Engineer: The target is a putative Se/S carrier protein-like domain-containing protein from Clostridium, and the binder is an antibody Fv.

Target: MKEYYIIIFKNTHDVINGEKFLKEKGVKVNVMPTPALITQSCGISIKIDSEYIDMVKKFVEQDQLVVKNIYRRNDRGYTQL

Starting design: VH: EVQLVQSGAEVKKPGSSVKVSCKASGGTSDPYEVSWVRQAPGQGLEWMGGIIPPYDIINYAQKFQGRVTITADESTSTAYMELSSLRSEDTAVYYCARFVYKPDHDEISWGQGTLVTVSS VL: NFMLTQPHSVSESPGKTVTISCTRSSGSIGDDYVYWYQQRPGSAPTTVIYRNTNRPSGVPDRFSGSIDSSSNSASLTISGLKTEDEADYYCQSDDDARDAWVFGGGTKLTVL

Backbone model:
Amino acid sequence: MKEYYIIIFKNTHDVINGEKFLKEKGVKVNVMPTPALITQSCGISIKIDSEYIDMVKKFVEQDQLVVKNIYRRNDRGYTQL
Amino acid sequence: EVQLVQSGAEVKKPGSSVKVSCKASGGTSDPYEVSWVRQAPGQGLEWMGGIIPPYDIINYAQKFQGRVTITADESTSTAYMELSSLRSEDTAVYYCARFVYKPDHDEISWGQGTLVTVSS
Amino acid sequence: NFMLTQPHSVSESPGKTVTISCTRSSGSIGDDYVYWYQQRPGSAPTTVIYRNTNRPSGVPDRFSGSIDSSSNSASLTISGLKTEDEADYYCQSDDDARDAWVFGGGTKLTVL
Repeated sequence: MKEYYIIIFKNTHDVINGEKFLKEKGVKVNVMPTPALITQSCGISIKIDSEYIDMVKKFVEQDQLVVKNIYRRNDRGYTQL
Repeated sequence: EVQLVQSGAEVKKPGSSVKVSCKASGGTSDPYEVSWVRQAPGQGLEWMGGIIPPYDIINYAQKFQGRVTITADESTSTAYMELSSLRSEDTAVYYCARFVYKPDHDEISWGQGTLVTVSS
Repeated sequence: NFMLTQPHSVSESPGKTVTISCTRSSGSIGDDYVYWYQQRPGSAPTTVIYRNTNRPSGVPDRFSGSIDSSSNSASLTISGLKTEDEADYYCQSDDDARDAWVFGGGTKLTVL
């Protein structure tokens, strides 16, 4: 399967703000229901393709994007970064 | 200020269904959510479910799962809540609440309420 | 799931200050934004506090919201009480894990 990443947020406000921010930075995003295996989290999340992960990591490191967790999805399942 | 206008009061028999509408005076380009909240006589506010139309995401309170259907028509700025298999304990005022997510604040509006009376 | 607990009623004289508590049963009060709604008899709710501490346009600055992590609670404080403040007040949080709203049981404020 093609690898992708799921950005987990604290709440719906952060998802909405994150989507807007990422779109403004040219990141291709898809808002989706949070996978059932990821518990104790906001029920909606943002999916991005692998090409954007380094860019997103920098936004998080620079406090431009506030996230709870980021997961990598591939053939082995979900791996929290 | 956005006005939310709900459909009129209804009297229903047990076992029937009711569909309440909630029309906003204007649309928005910002993301938004419409929640449905009911209040039985002399009781507090109880969340039933909500819809986030831009993302086509719908959530239902577990208590109402299987009996409630929430939809929206963005072209008319109208949300709908349908409650089926009505019982006398469903007698309540039903409110819609609309959250518009702005960058620096939330805009939260409430409809005027719709009384639904379920009696034999 | 968590519950939000409010006192059933509070009362205070005009011109005084009242505080209405909203205590969260599990998880941290800081995990989810708290909203406060005012409901006068026979009327729909209106929003007086959003995102823990912020007032919507048109809400007087004598209304304030706060969070206390040590007691795991939110509070609505109304200073300079007026008779028009007599209403029911509800706190509400989003439950992130369930994508659901949770309401407190409501507090009847009497201004004597």

How does the binder sit?

Analyst: All structures and outcomes here are model predictions, so experiments might disagree. Numbering runs sequentially along each chain.

The target's helical His13 is surrounded by VH Tyr101 and Asp106 and VL Tyr33, Tyr35 and Arg51. VH Pro31, Tyr55 and Tyr101 cover target Ile16, while VH Ile57 meets target Ile44 on a strand. VL Asp96 and Asp99 hold a target loop at Gly43.

Engineer: How does VL Tyr33→Thr/VL Asp96→Leu change binding?

Analyst: It erodes predicted binding. The tyrosine rests against target His13, and the aspartate against target Asn11 and Cys42. The variant has no reliable pose, but losing a ring and putting a hydrocarbon beside a polar loop could both hurt.

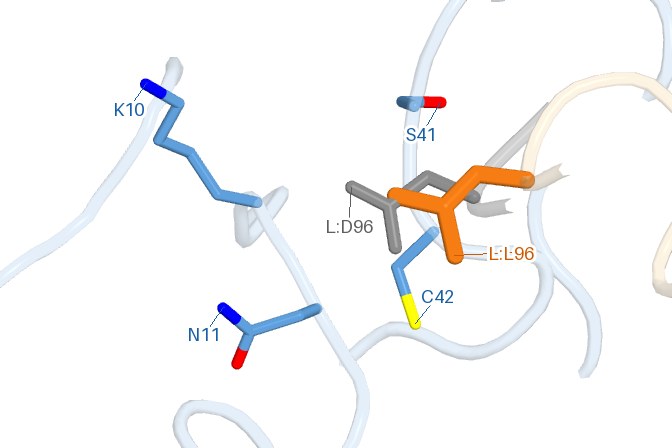
VL Asp96→Leu near target Asn11 and Cys42, with the old side chain gray, the new one orange and target residues blue. Only one of the repeated predictions is pictured each time, with dashes for its possible hydrogen bonds; some don't hold up in repeat predictions, and the text doesn't count them.

Engineer: Does VH Ile57→Leu/VH Asp106→Ser compromise binding relative to the start?

Analyst: Yes, it is predicted to. The new contacts are uncertain. Serine may be too short to keep aspartate's hydrogen bond to target His13, or leucine's different branching may fit target Ile44 less well.

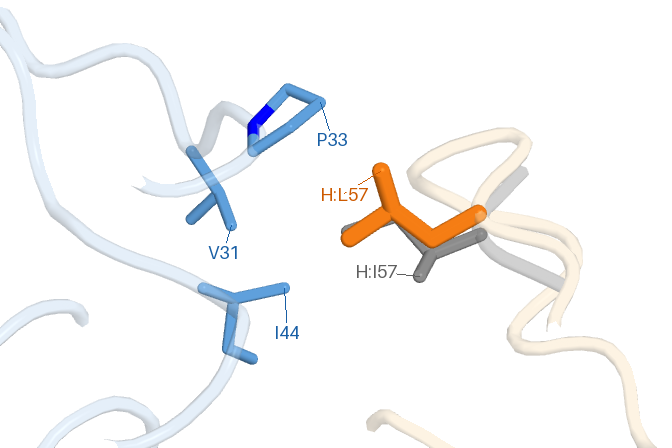
VH Ile57→Leu near target Val31, Pro33 and Ile44.

Engineer: Is VH Phe99→Arg an upgrade or a downgrade?

Analyst: A predicted upgrade, making it the best design so far. This CDR-H3 phenylalanine has no consistent target contact, and arginine only grazes target His13, so the benefit may be indirect. VL Asp96 gains a hydrogen bond to the target's Thr12 backbone and VH Ile57 reaches target Pro33, though VH Asp106 loses its packing against His13.

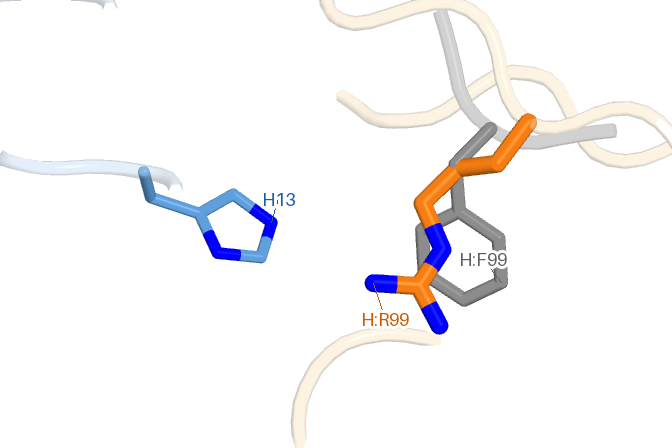
VH Phe99→Arg near target His13.

Engineer: What affinity change is expected from adding VL Asp96→Arg?

Analyst: A large decrease. This CDR-L3 aspartate touches target Asn11 and hydrogen-bonds to the backbone at Thr12 and Gly43. The variant cannot be placed confidently; a long, positive side chain probably fits poorly so close to the target's main chain.

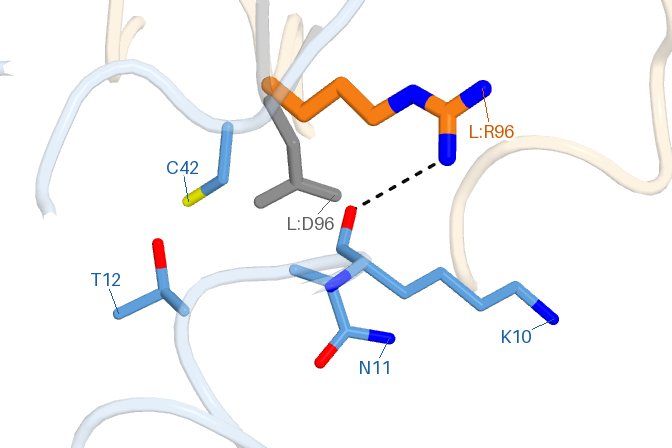
VL Asp96→Arg near target Lys10, Asn11 and Thr12.

Engineer: Is binding gained or reduced with VH Asp106→Glu/VL Asp94→Glu?

Analyst: Sharply reduced, in the prediction. VH Asp106 hydrogen-bonds to target His13, which VL Asp94 only brushes. No dependable pose emerges, but both mutations preserve charge, suggesting that extra length is unwelcome at one or both positions.

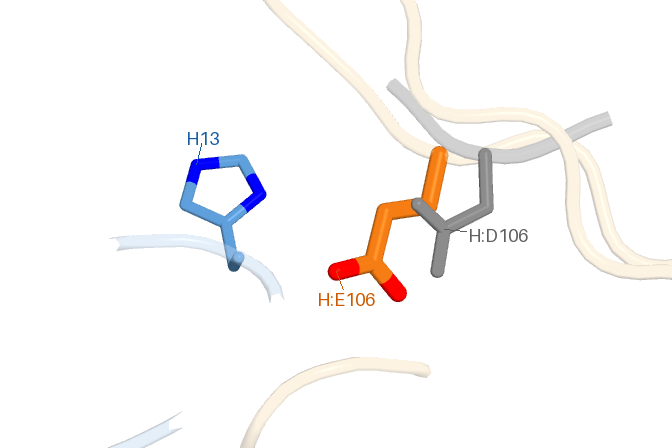
VH Asp106→Glu near target His13.

Engineer: Is VH Asp106→Leu/VL Tyr33→Ser expected to increase affinity?

Analyst: No, a large decrease is expected. Both original residues contact target His13. The new arrangement is unresolved, but leucine's side chain cannot hydrogen-bond, and serine offers little of tyrosine's packing surface.

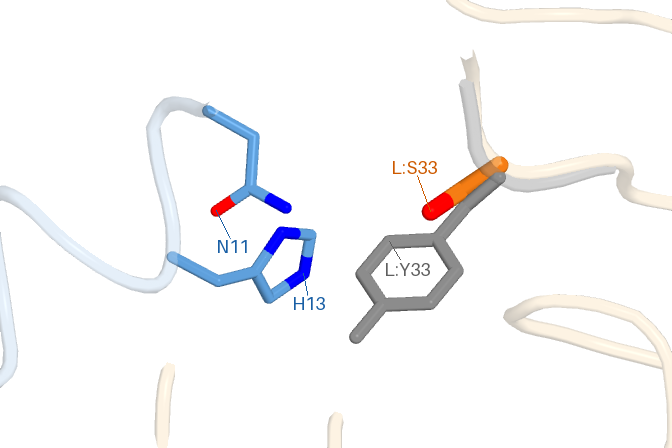
VL Tyr33→Ser near target Asn11 and His13, with the variant laid onto the earlier pose.

Engineer: What does VH Tyr101→Asn/VL Arg51→Gln do to binding?

Analyst: It severely erodes modelled binding. The tyrosine spans target Thr12, His13 and Ile16, and the arginine hydrogen-bonds to His13. Without a trustworthy pose, I can only infer that the smaller replacements cover this helix poorly.

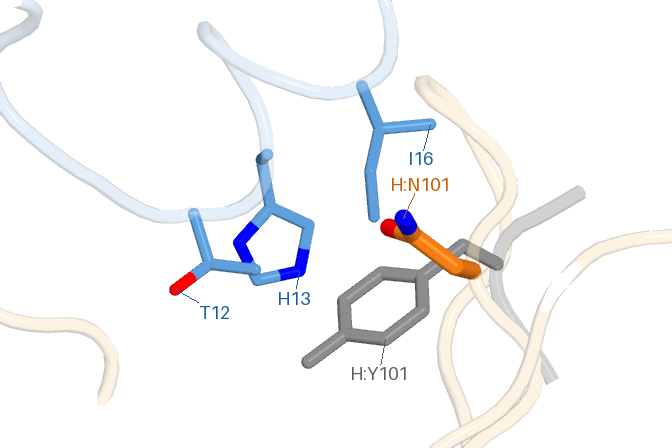
VH Tyr101→Asn near target Thr12, His13 and Ile16, with the variant laid onto the earlier pose.

Engineer: Does VH Pro54→Val/VL Asp99→Ala compromise binding?

Analyst: No, it is a predicted improvement, and both mutations carry forward. Neither residue at VH position 54 steadily touches the target, and alanine gives up aspartate's contact with target Gly43. The contacts don't explain the gain.

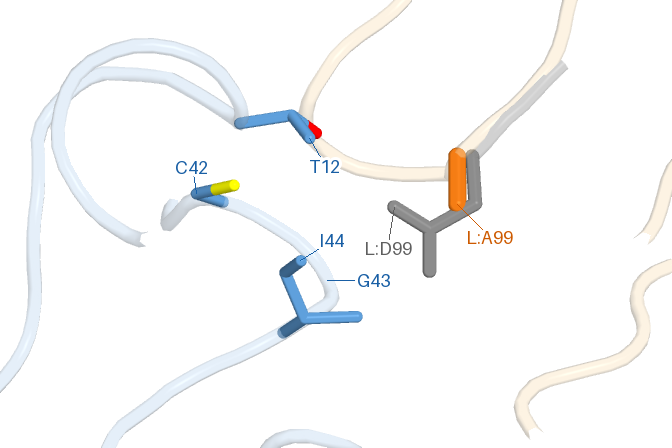
VL Asp99→Ala near target Gly43 and Ile44.

Engineer: Is VH Tyr55→Trp an upgrade or a downgrade?

Analyst: A predicted downgrade. In CDR-H2, tryptophan still lies against target Ile16, Glu19 and Val31 and adds Val15, but loses the hydrogen bond to Glu19. Tyrosine's hydroxyl seems worth more than the extra surface.

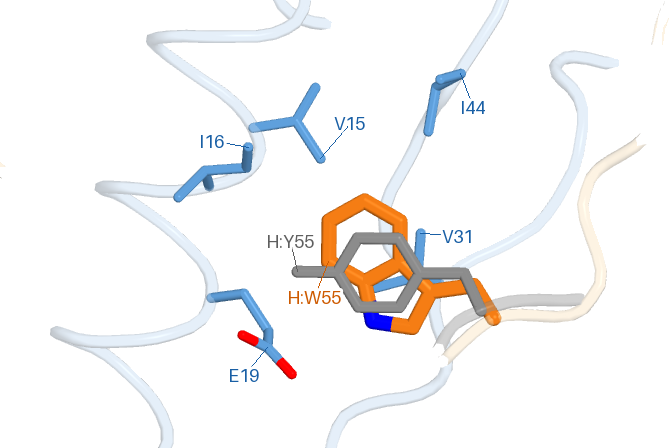
VH Tyr55→Trp near target Val15, Ile16, Glu19 and Val31.

Engineer: What is the expected affinity change for VH Arg99→Gln/VL Tyr33→Ile?

Analyst: A decrease. Glutamine skims target His13 and isoleucine leans on it, as their predecessors do. VH Asp106 regains packing there, but VL Tyr35 loses its hydrogen bond to the histidine. Either mutation might be disturbing that cluster.

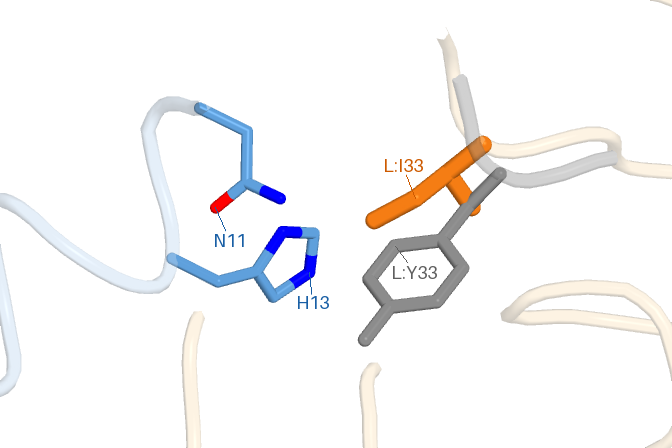
VL Tyr33→Ile near target Asn11 and His13.

Engineer: Is binding gained or reduced with VL Tyr33→Leu/VL Asp96→Leu?

Analyst: Computed binding is greatly reduced. The variant's placement is unclear, but leucine supplies neither a flat ring against target His13 nor a polar side chain beside target Asn11 and Thr12. Either loss could matter.

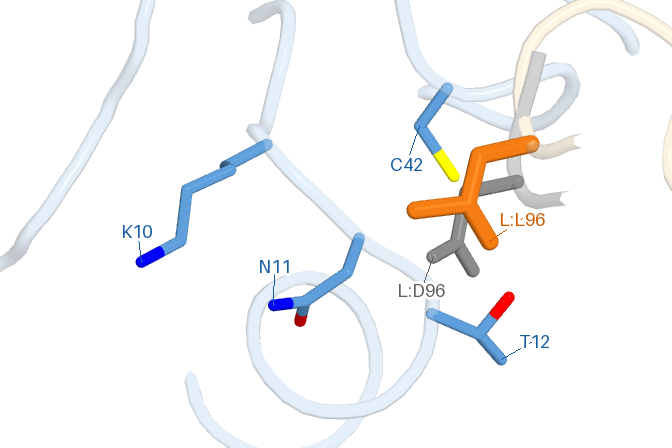
VL Asp96→Leu near target Asn11, Thr12 and Cys42.

Engineer: Is VH Pro31→Met/VH Tyr55→Leu expected to increase affinity?

Analyst: No, a decrease is expected. Methionine keeps the CDR-H1 contact with target Ile16. Leucine leaves target Ile16 and Glu19, forfeiting the hydrogen bond, and sits against Val31, Met32, Pro33 and Ile44. VH Pro103 gains contact with target Lys20, but VH Ile57 loses target Met32 and Ile44, and VL Asp96 loses its backbone bond to target Gly43. The binder appears to shift.

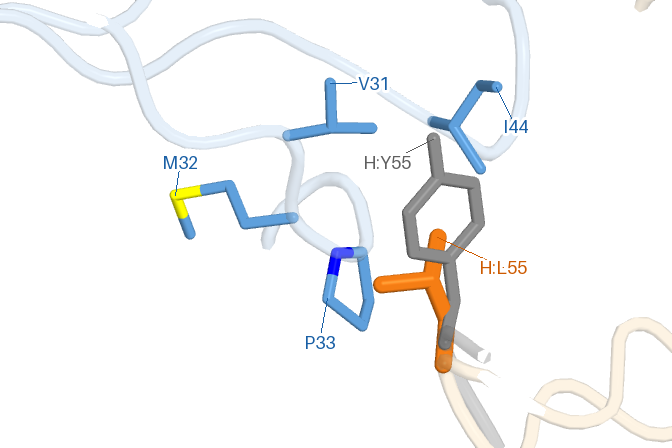
VH Tyr55→Leu near target Val31, Met32, Pro33 and Ile44, with the old binder laid onto the new pose.

Engineer: How does VH Pro103→Arg change binding?

Analyst: It leaves predicted binding about the same, so proline stays. This CDR-H3 proline just brushes target Asn17 and Lys20. Arginine forms a salt bridge with target Glu24, and VH Asp30 forms one with target Lys20. Such pairs may barely repay the cost of shedding water.

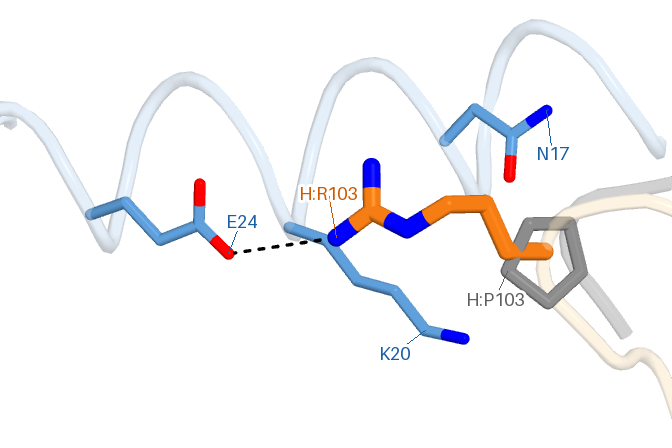
VH Pro103→Arg near target Asn17, Lys20 and Glu24.

Engineer: Does VH Ile57→Phe compromise binding?

Analyst: No, it improves predicted binding and becomes the best design so far. Isoleucine touches target Met32 and Ile44; phenylalanine touches Gly43 and Ile44, and VH Tyr55 now reaches Ile44 too. The broader ring may fill this hydrophobic area better.

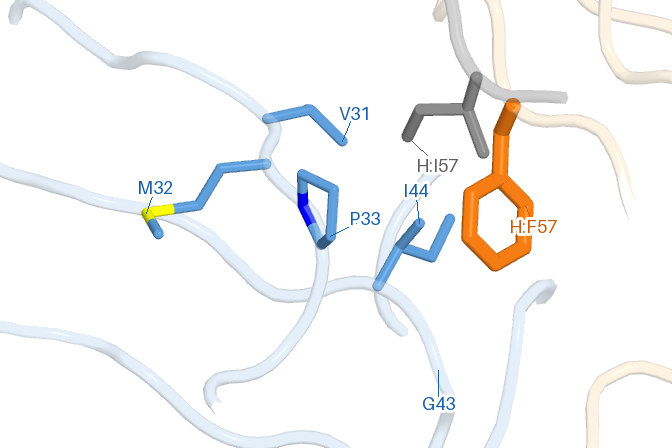
VH Ile57→Phe near target Met32, Gly43 and Ile44.

Engineer: Is VL Ala97→Glu/VL Ala99→Leu an upgrade or a downgrade?

Analyst: A predicted upgrade, and both are kept. Where VL Ala97 rests on target Gln40, glutamate hydrogen-bonds to that residue's backbone and touches Thr39. Leucine reaches target Gly43 and Ile44, where alanine has no lasting contact. VH Phe57 trades target Gly43 for Val31, Met32 and Pro33. The polar bond, the hydrophobic packing or both could account for the gain.

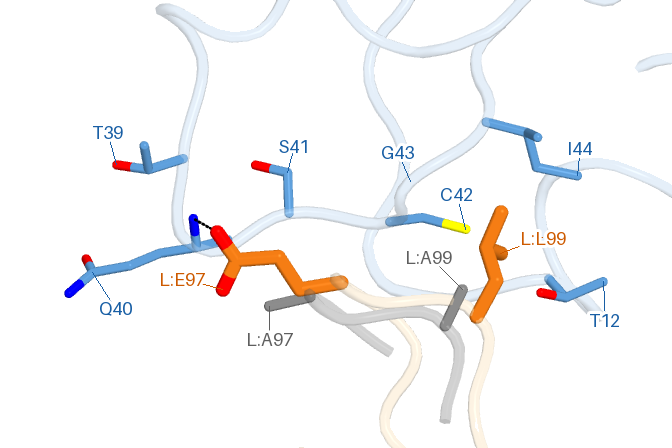
VL Ala97→Glu/VL Ala99→Leu near target Thr39, Gln40, Gly43 and Ile44.

Engineer: What affinity change is expected for VH Tyr55→Arg/VL Asp96→Trp?

Analyst: A large decrease. No convincing pose results. Arginine may suit target Ile16, Val31 and Ile44 poorly despite the nearby Glu19, and tryptophan may crowd the spot where aspartate bonds to the target's backbone.

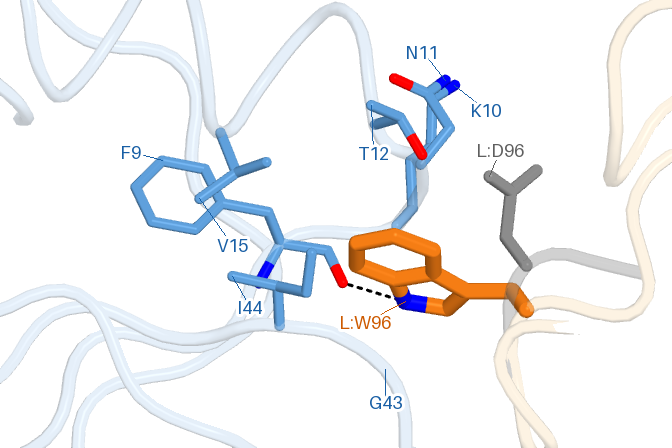
VL Asp96→Trp near target Asn11, Thr12 and Gly43.

Engineer: Which design is best overall?

Analyst: The one with VH Pro54→Val/VH Ile57→Phe/VH Phe99→Arg/VL Ala97→Glu/VL Asp99→Leu. It is predicted to bind far better than the start, with a confidently modelled interface.

Final design: VH: EVQLVQSGAEVKKPGSSVKVSCKASGGTSDPYEVSWVRQAPGQGLEWMGGIIPVYDFINYAQKFQGRVTITADESTSTAYMELSSLRSEDTAVYYCARRVYKPDHDEISWGQGTLVTVSS VL: NFMLTQPHSVSESPGKTVTISCTRSSGSIGDDYVYWYQQRPGSAPTTVIYRNTNRPSGVPDRFSGSIDSSSNSASLTISGLKTEDEADYYCQSDDDERLAWVFGGGTKLTVL

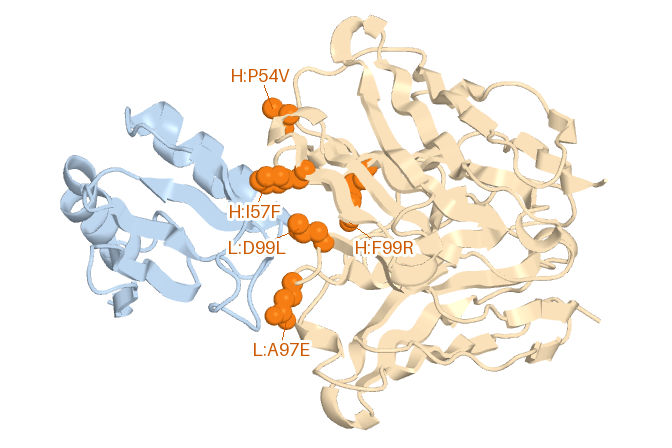
The final complex, with the target pale blue, the binder pale orange and side chains that differ from the start as orange spheres.

Engineer: What does this target want from a binder?

Analyst: The predictions favor enclosing target His13 with aromatic rings at VH 101 and VL 33, and polar partners in VH Asp106, VL Tyr35 and VL Arg51. Those positions change only in pairs or not at all, so their individual importance is uncertain. Arginine is preferred to phenylalanine at nearby VH 99.

They also favor tyrosine at VH 55, combining hydrophobic packing with a hydrogen bond to target Glu19, and a short aspartate at VL 96 against the target's backbone. Phenylalanine at VH 57 suits the patch around target Ile44, and VL Leu99 together with VL Glu97 extends coverage along the adjoining loop.

They discourage shrinking the rings or lengthening the aspartates around target His13, losing the hydroxyl at VH 55, and putting bulk or positive charge at VL 96.